The target was a lytic transglycosylase domain-containing protein from Enterobacterales, possibly a single domain of it.

Target sequence: MMFKTLVTAFLITSAISSTSYAAKQNCASDAEAEYSVPVGLLSVMSAQEVSRPKDTFYGPMRLYKGVIPFAASGIGATENEIKTNPCQNYRGAAWLLMNKFGGKDTKDIFTAVNVYYYGTHKKEFGPVTINIRKLYQGFR

The starting binder was a helical miniprotein of 90 residues: MRFDRDRFEEFQERVVEEIEELADEIGDPELQDVLDFAYYVYGYVDMLSDENLADLIEDLADLIEDYNNPELDDVERDLRRFARKIRRAL

Modelled complex:
Amino acid sequence: MMFKTLVTAFLITSAISSTSYAAKQNCASDAEAEYSVPVGLLSVMSAQEVSRPKDTFYGPMRLYKGVIPFAASGIGATENEIKTNPCQNYRGAAWLLMNKFGGKDTKDIFTAVNVYYYGTHKKEFGPVTINIRKLYQGFR
Amino acid sequence: MRFDRDRFEEFQERVVEEIEELADEIGDPELQDVLDFAYYVYGYVDMLSDENLADLIEDLADLIEDYNNPELDDVERDLRRFARKIRRAL
Repeated sequence: MMFKTLVTAFLITSAISSTSYAAKQNCASDAEAEYSVPVGLLSVMSAQEVSRPKDTFYGPMRLYKGVIPFAASGIGATENEIKTNPCQNYRGAAWLLMNKFGGKDTKDIFTAVNVYYYGTHKKEFGPVTINIRKLYQGFR
Repeated sequence: MRFDRDRFEEFQERVVEEIEELADEIGDPELQDVLDFAYYVYGYVDMLSDENLADLIEDLADLIEDYNNPELDDVERDLRRFARKIRRAL
């Protein structure tokens, strides 16, 4: 009796945690597939501890409010959806990386990652880009 | 009546150079975060609307203020002056 009860409670807790985690993973993976971002790259980018103001940068990909209109037009979503819905935030980031920051036009995707974090004037890879490349290539 | 983005871009180039030089001298990771954001502002000058550029400049000035290094006080003041110039031209 006690063993069955403990197993049931554990499975329910694990299922709830797994479902929530899987939903987050599916959004990033789905966005990568939709916009041809290398598998796992958005997840590595999202995991970076990059300091950004929370009242002007939004969602798991920390998108600046000023670039969100381009992403909204690109993915066919509202700006508010990109700000508040994690899956739309990942889709917006994927679209920006590939279509606005040069990802589809480069043979080295980390050039586009560098534009994502530093804009077009930093020609050498910044420390965020270097760390993302290191982690991404380590996970291959 | 339009804000002179080229003049701000020239100023911001010097901001990133000044912060980069200071970061090389003192090796503080928190200053690296400031430098990274200063590059972000520099790289996005031409892409943003005037209103969003002004807000981003104020965000950089706030980050510099929070870092609280007297060597950057003039940079903070000048950034806020540029943001005010943009807002007056809106």

The site on the target comprised loop residues S51 to F57, the segment from Y64 to F70, a helical patch including K100, F101 and V115 to Y118, and the following stretch from G119 to V128. The binder met it mainly with its second and third helices. All structures and outcomes were computed from models of the interface, and none was measured. Each trial was compared with the parent sequence, the best design up to that point.

The first trial combined Q32L, Y40R and L48A, and predicted affinity was far lower. No reliable complex emerged. In the parent, binder Y40 lay against target F57 and Y64, and binder L48 against target Y64 and G66, so a charge at one position and a truncation at the other may have undone this packing.

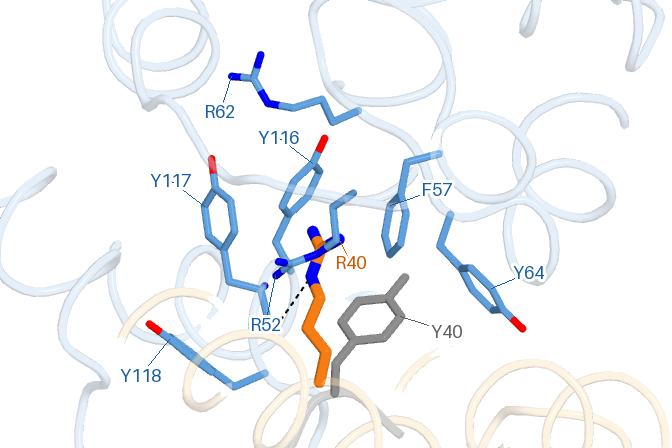
Y40R near target F57 and Y64, with the old side chain gray, the new one orange and target residues blue. Throughout, dashed lines are the polar contacts of just the one model drawn; some don't hold up in repeat predictions, and the text doesn't count them.

D33E, D36Q and N52Q together gave a much poorer predicted binder. Q36 exchanged packing on target Y118 for a hydrogen bond to the target's Y117 backbone. The longer Q52 only grazed the target, losing the asparagine's hydrogen bonds to target Y64 and K65.

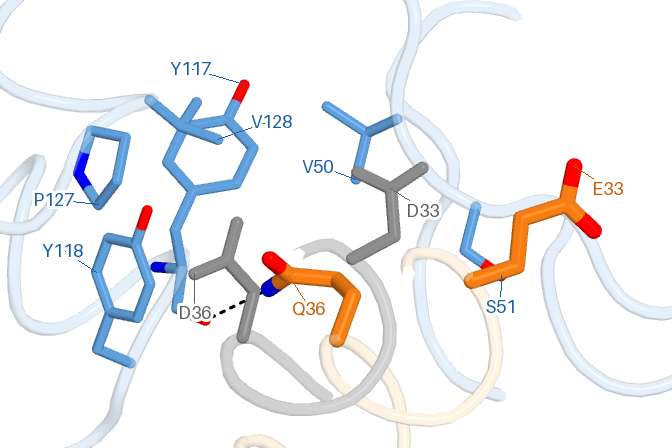
D36Q and D33E with target S51, Y117 and Y118.

The set D33E, L48I and D55A was predicted to be severely damaging. Alanine could not keep the salt bridge from binder D55 to target K65, but without a dependable model of the complex the cause remained uncertain.

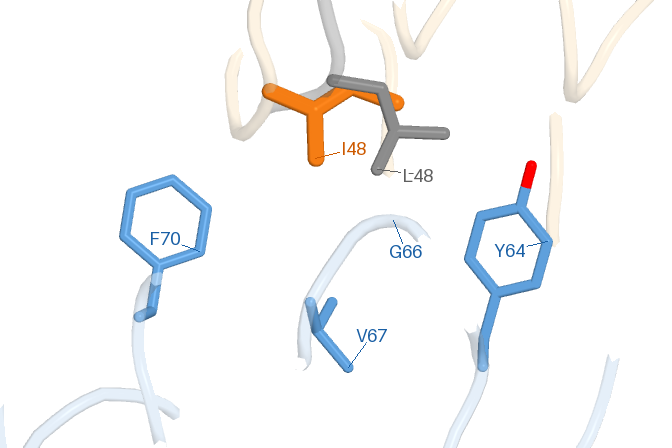
L48I beside target Y64, G66 and V67.

With D36Y, F37P and N52G, predicted affinity fell sharply. The binder shifted, and although Y36 reached target V50 and V128, position 37 left target R52 and P53, and G52 made no lasting contact. Proline may also have distorted the second helix.

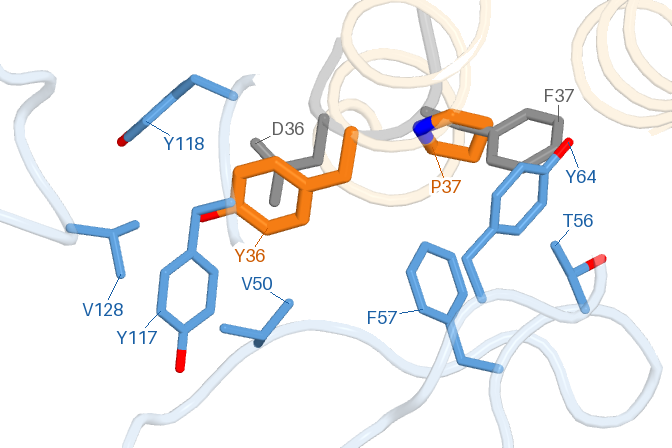
D36Y and F37P near target V50, F57 and Y118, with the old binder laid onto the new pose.

E9D, Y42F and Y44R were predicted to be highly damaging. Binder positions 9 and 42 both lost hold of target H121. R44 preserved the hydrogen bonds to the target's V115 and Y116 backbone but lost packing on target V67 and G119, which perhaps needed a ring.

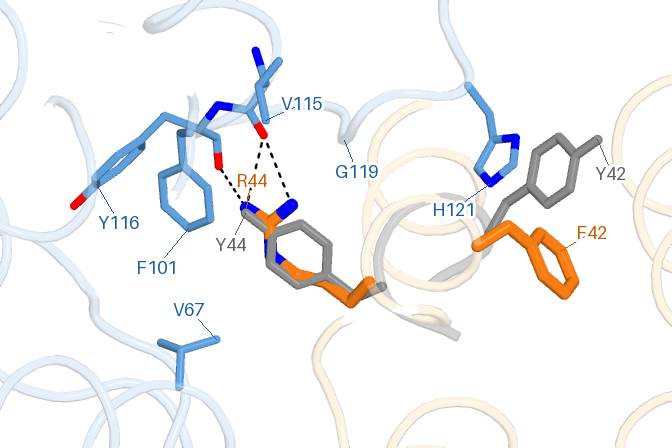
Y44R and Y42F with target F101, V115, Y116 and H121.

Pairing D36E with G43M produced a far poorer predicted binder. It could not be placed confidently on the target. Binder G43 lay just off target residues Y118 to H121, where there was probably little room for a side chain.

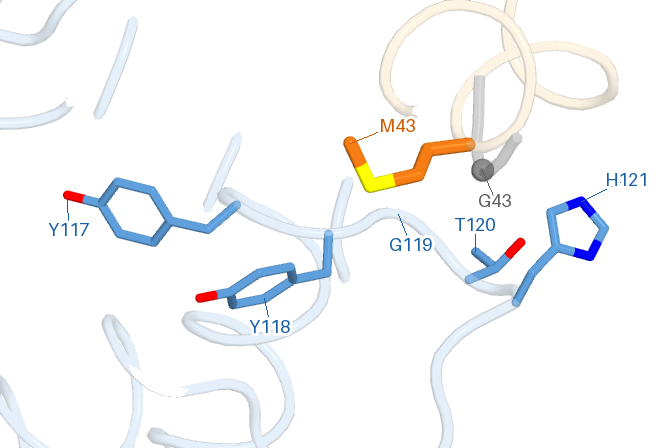
G43M facing target Y118 to H121.

D46E and L63M were predicted to be advantageous. Position 46 still made no steady contact, M63 only brushed target S51, and binder Y42 lost its backbone hydrogen bond to target H121, so the contacts did not explain the gain. Both substitutions entered the parent sequence.

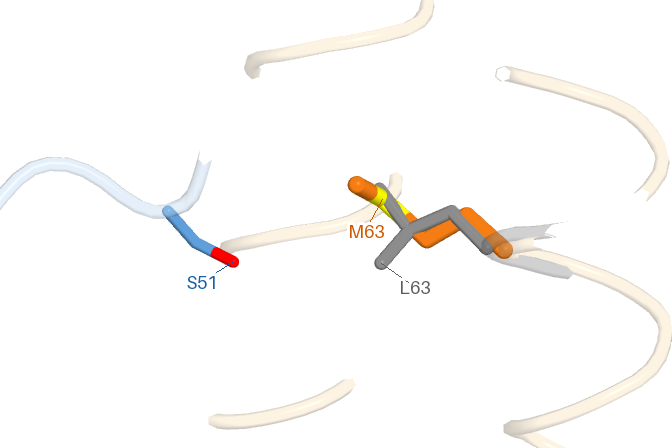
L63M near target S51.

For Y39G, L48I and N52S, predicted affinity was much lower. Glycine removed the ring that had rested on target Y118 and K122, and may have loosened the helix. I48 kept the leucine's partners, whereas S52 retained only the backbone hydrogen bond to target Y64.

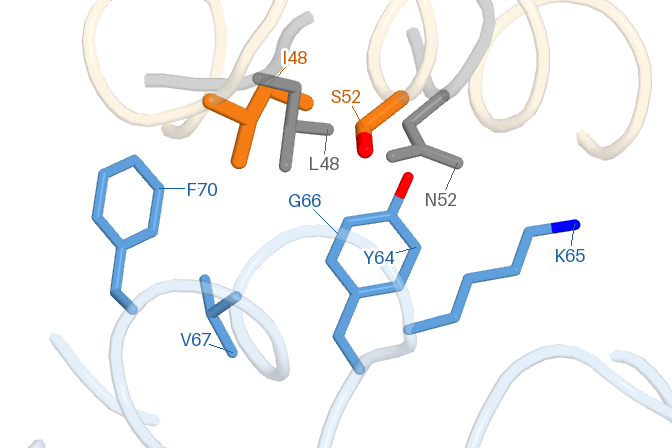
L48I and N52S with target Y64, K65 and G66.

A trial of Q32W and N52D yielded a markedly poorer predicted binder. D52 formed a salt bridge with target K65, but W32 lost the contact with target P127. Binder D36 and Y44 also slipped from target Y118 and G119, respectively.

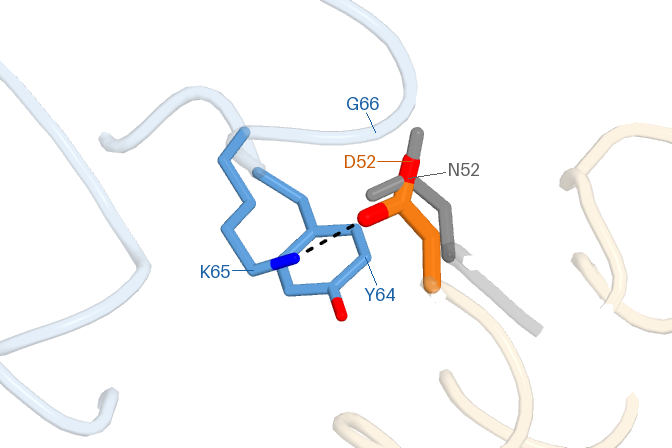
N52D beside target Y64, K65 and G66.

The combination of Y42F, N52D and N68G was predicted to be strongly damaging. F42 scarcely reached target H121, and position 68 remained outside the interface. D52 again paired with target K65, suggesting that this salt bridge was not enough to offset other losses.

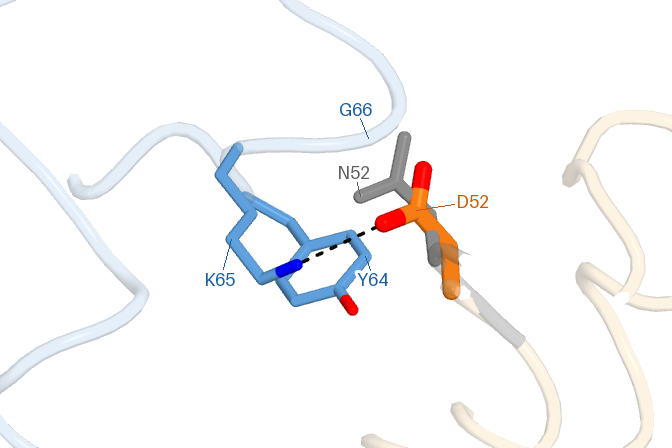
N52D and the target segment from Y64 to G66.

F37L with Y42F lowered predicted affinity greatly. The smaller L37 kept target P53 and F57 but lost R52, while F42 again drew away from target H121. The phenylalanine's missing hydroxyl may have mattered, although it was never tested alone.

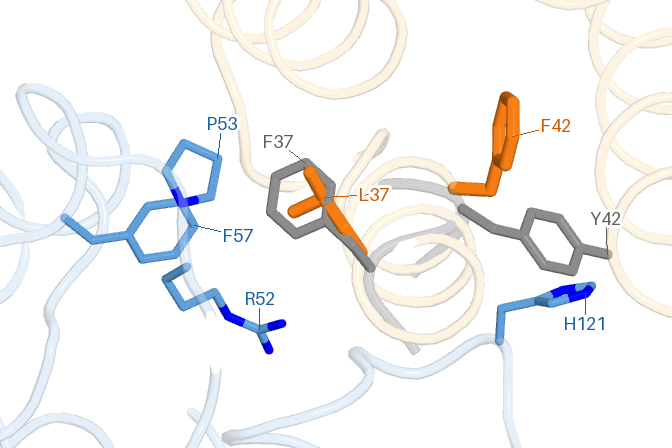
F37L and Y42F with target R52, P53, F57 and H121.

Y44D, L48A and L56Y made a far poorer predicted binder. No credible bound arrangement was found. Aspartate put a charge where a ring had packed on target V67 and F101, and the other substitutions altered both leucines bordering target Y64.

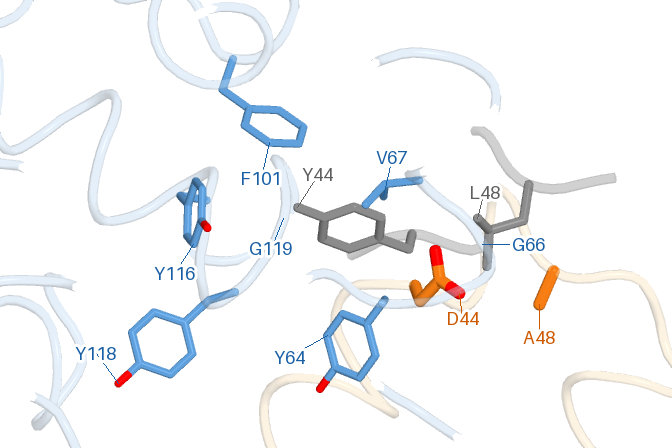
Y44D and L48A near target Y64, V67 and F101.

G43W and M63Y were predicted to be very damaging. As in the trial containing G43M, the binder found no dependable position, consistent with a bulky residue at 43 colliding with the target loop around T120.

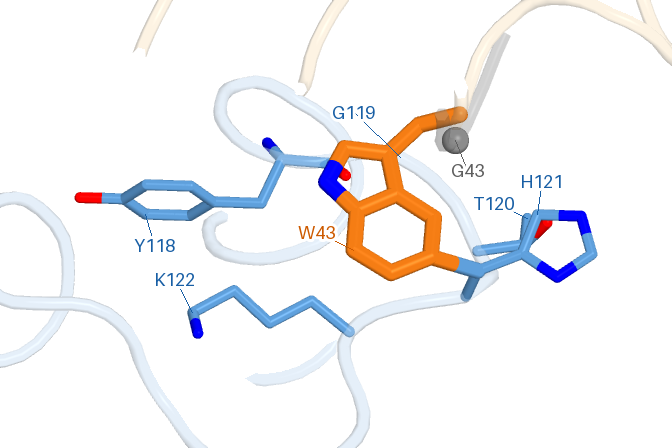
G43W facing target G119, T120 and H121.

Y42R, Y44F and M47L were predicted to be tolerated, ranking about level with the parent sequence, which was retained. R42 packed on target H121 despite the like charge of nearby target K122. F44 lost the hydroxyl's hydrogen bonds but added packing on target Y118. L47 left target V67 and F70 for G119 and T120, and new hydrogen bonds, including one from binder G43 to target T120, may have compensated.

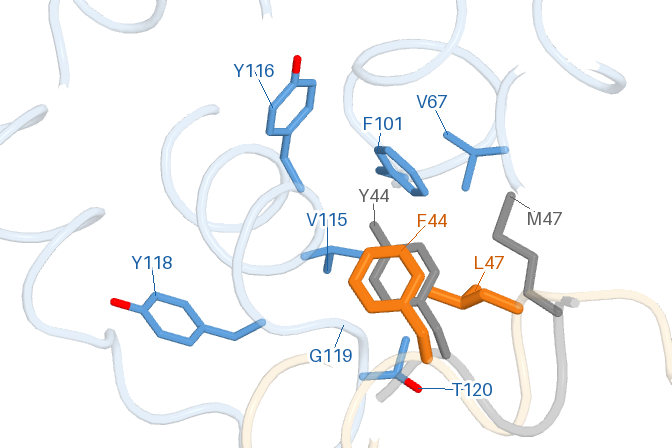
Y44F and M47L with target V67, F101, Y118 and T120.

Predicted affinity was far lower with D36E, M47L and D59V. The complex could not be modelled with confidence. Valine could not reproduce the side-chain hydrogen bonding of binder D59, which had bonded to target T56. Since L47 had been tolerated in another combination, suspicion fell more on positions 36 and 59.

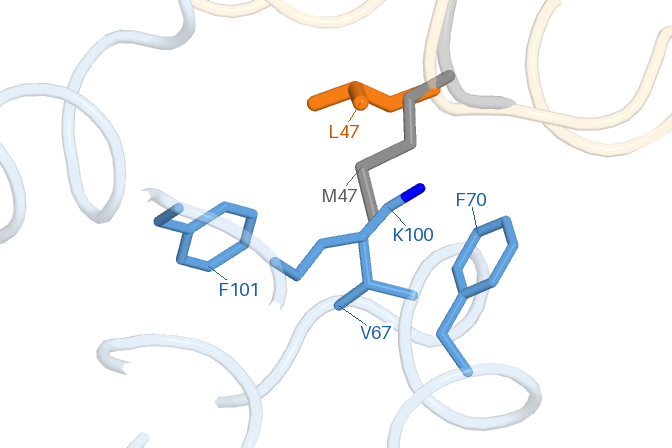
M47L near target V67, F70, K100 and F101.

A23N, V41A and Y44H gave a better predicted binder, and all three were carried into the parent sequence. Positions 23 and 41 made no steady target contact. H44 gave up target V67 and Y116 but still packed on target F101 and G119 and hydrogen-bonded to the V115 backbone. Binder G43 gained a backbone hydrogen bond with target T120, and binder N52 packed on target Y64. The smaller ring may have allowed closer seating, though its contribution was not isolated.

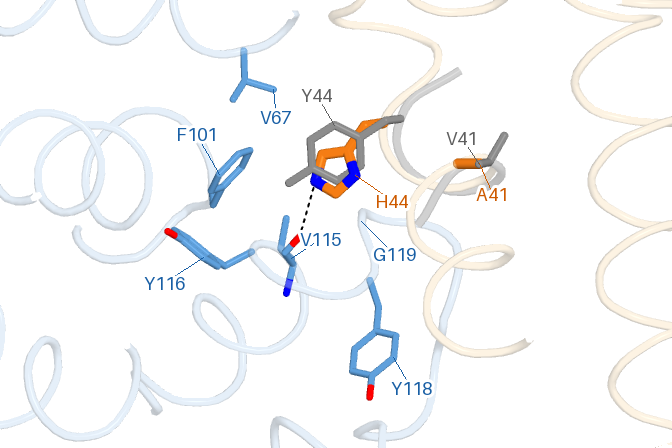
Y44H and V41A with target F101, V115 and G119.

D33E, L48F and L56F were predicted to be heavily damaging. E33 and F48 kept the same partners, but F56 lost target F57 while gaining a backbone hydrogen bond to target Y64, and binder N52 no longer packed on that tyrosine. The added rings may have crowded it.

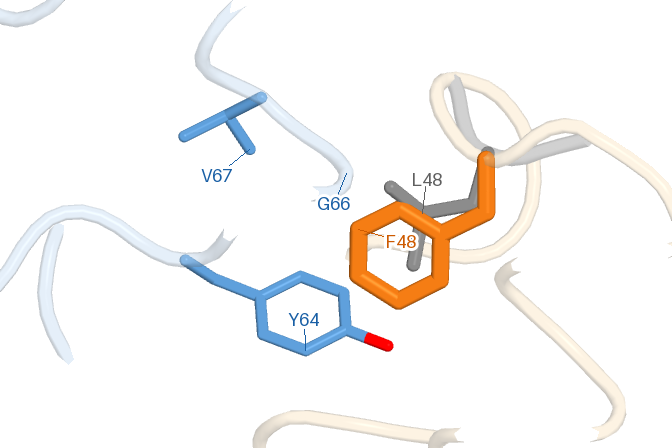
L48F beside target Y64, G66 and V67.

After E9D, Y39F and H44F, predicted affinity was much lower. Position 9 still only skimmed target H121. Both phenylalanines preserved their packing, but the hydrogen bond from position 44 to target V115 disappeared, as did those from binder D36 and N52 to target Y118 and K65. Because F44 had been tolerated earlier, the combined loss of polar contacts seemed the likelier cause.

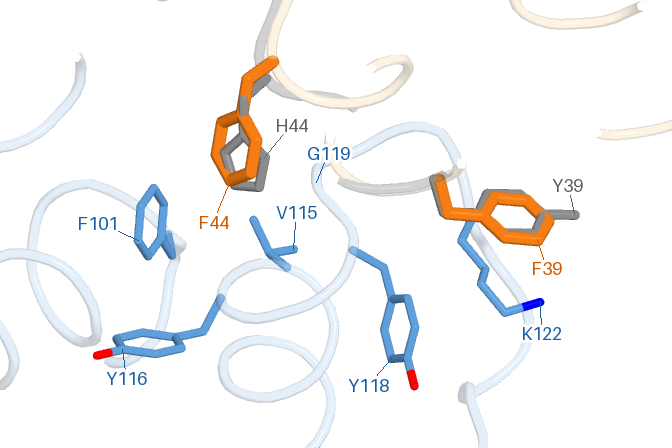
H44F and Y39F with target F101, V115, Y118 and K122.

The best design overall carried A23N, V41A, Y44H, D46E and L63M. It was a better predicted binder than the starting design, with a confidently modelled interface.

Final sequence: MRFDRDRFEEFQERVVEEIEELNDEIGDPELQDVLDFAYYAYGHVEMLSDENLADLIEDLADMIEDYNNPELDDVERDLRRFARKIRRAL

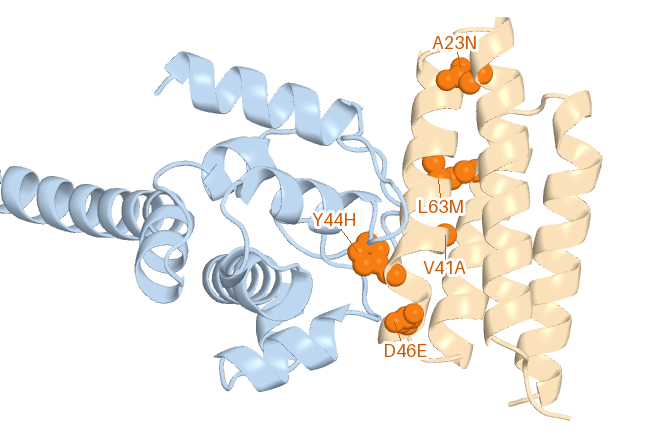
The final complex, with the target pale blue, the binder pale orange and side chains differing from the start as orange spheres.

Because substitutions always came in groups, preferences at single positions remained inferences. The predictions favored aromatic binder residues at 37 and 40 against target R52, P53 and F57, tyrosine at 39 against target Y118 and K122, and leucines at 48 and 56 around target Y64. They favored glycine at 43, where the binder approached the backbone of target T120, and a ring at 44 against target F101, with the best design using a histidine that also bonded to the target's V115 backbone. Beside it, binder M47 covered target V67, F70 and F101. Short polar side chains completed the interface: binder D36 at target Y118, N52 and D55 at target K65, and D59 at target T56.

The predictions argued against bulk at binder position 43, charge at 40 or 44, phenylalanine at 42, longer side chains at 33 and 36, and replacement of L48 or N52, each of which appeared only in much poorer predicted binders.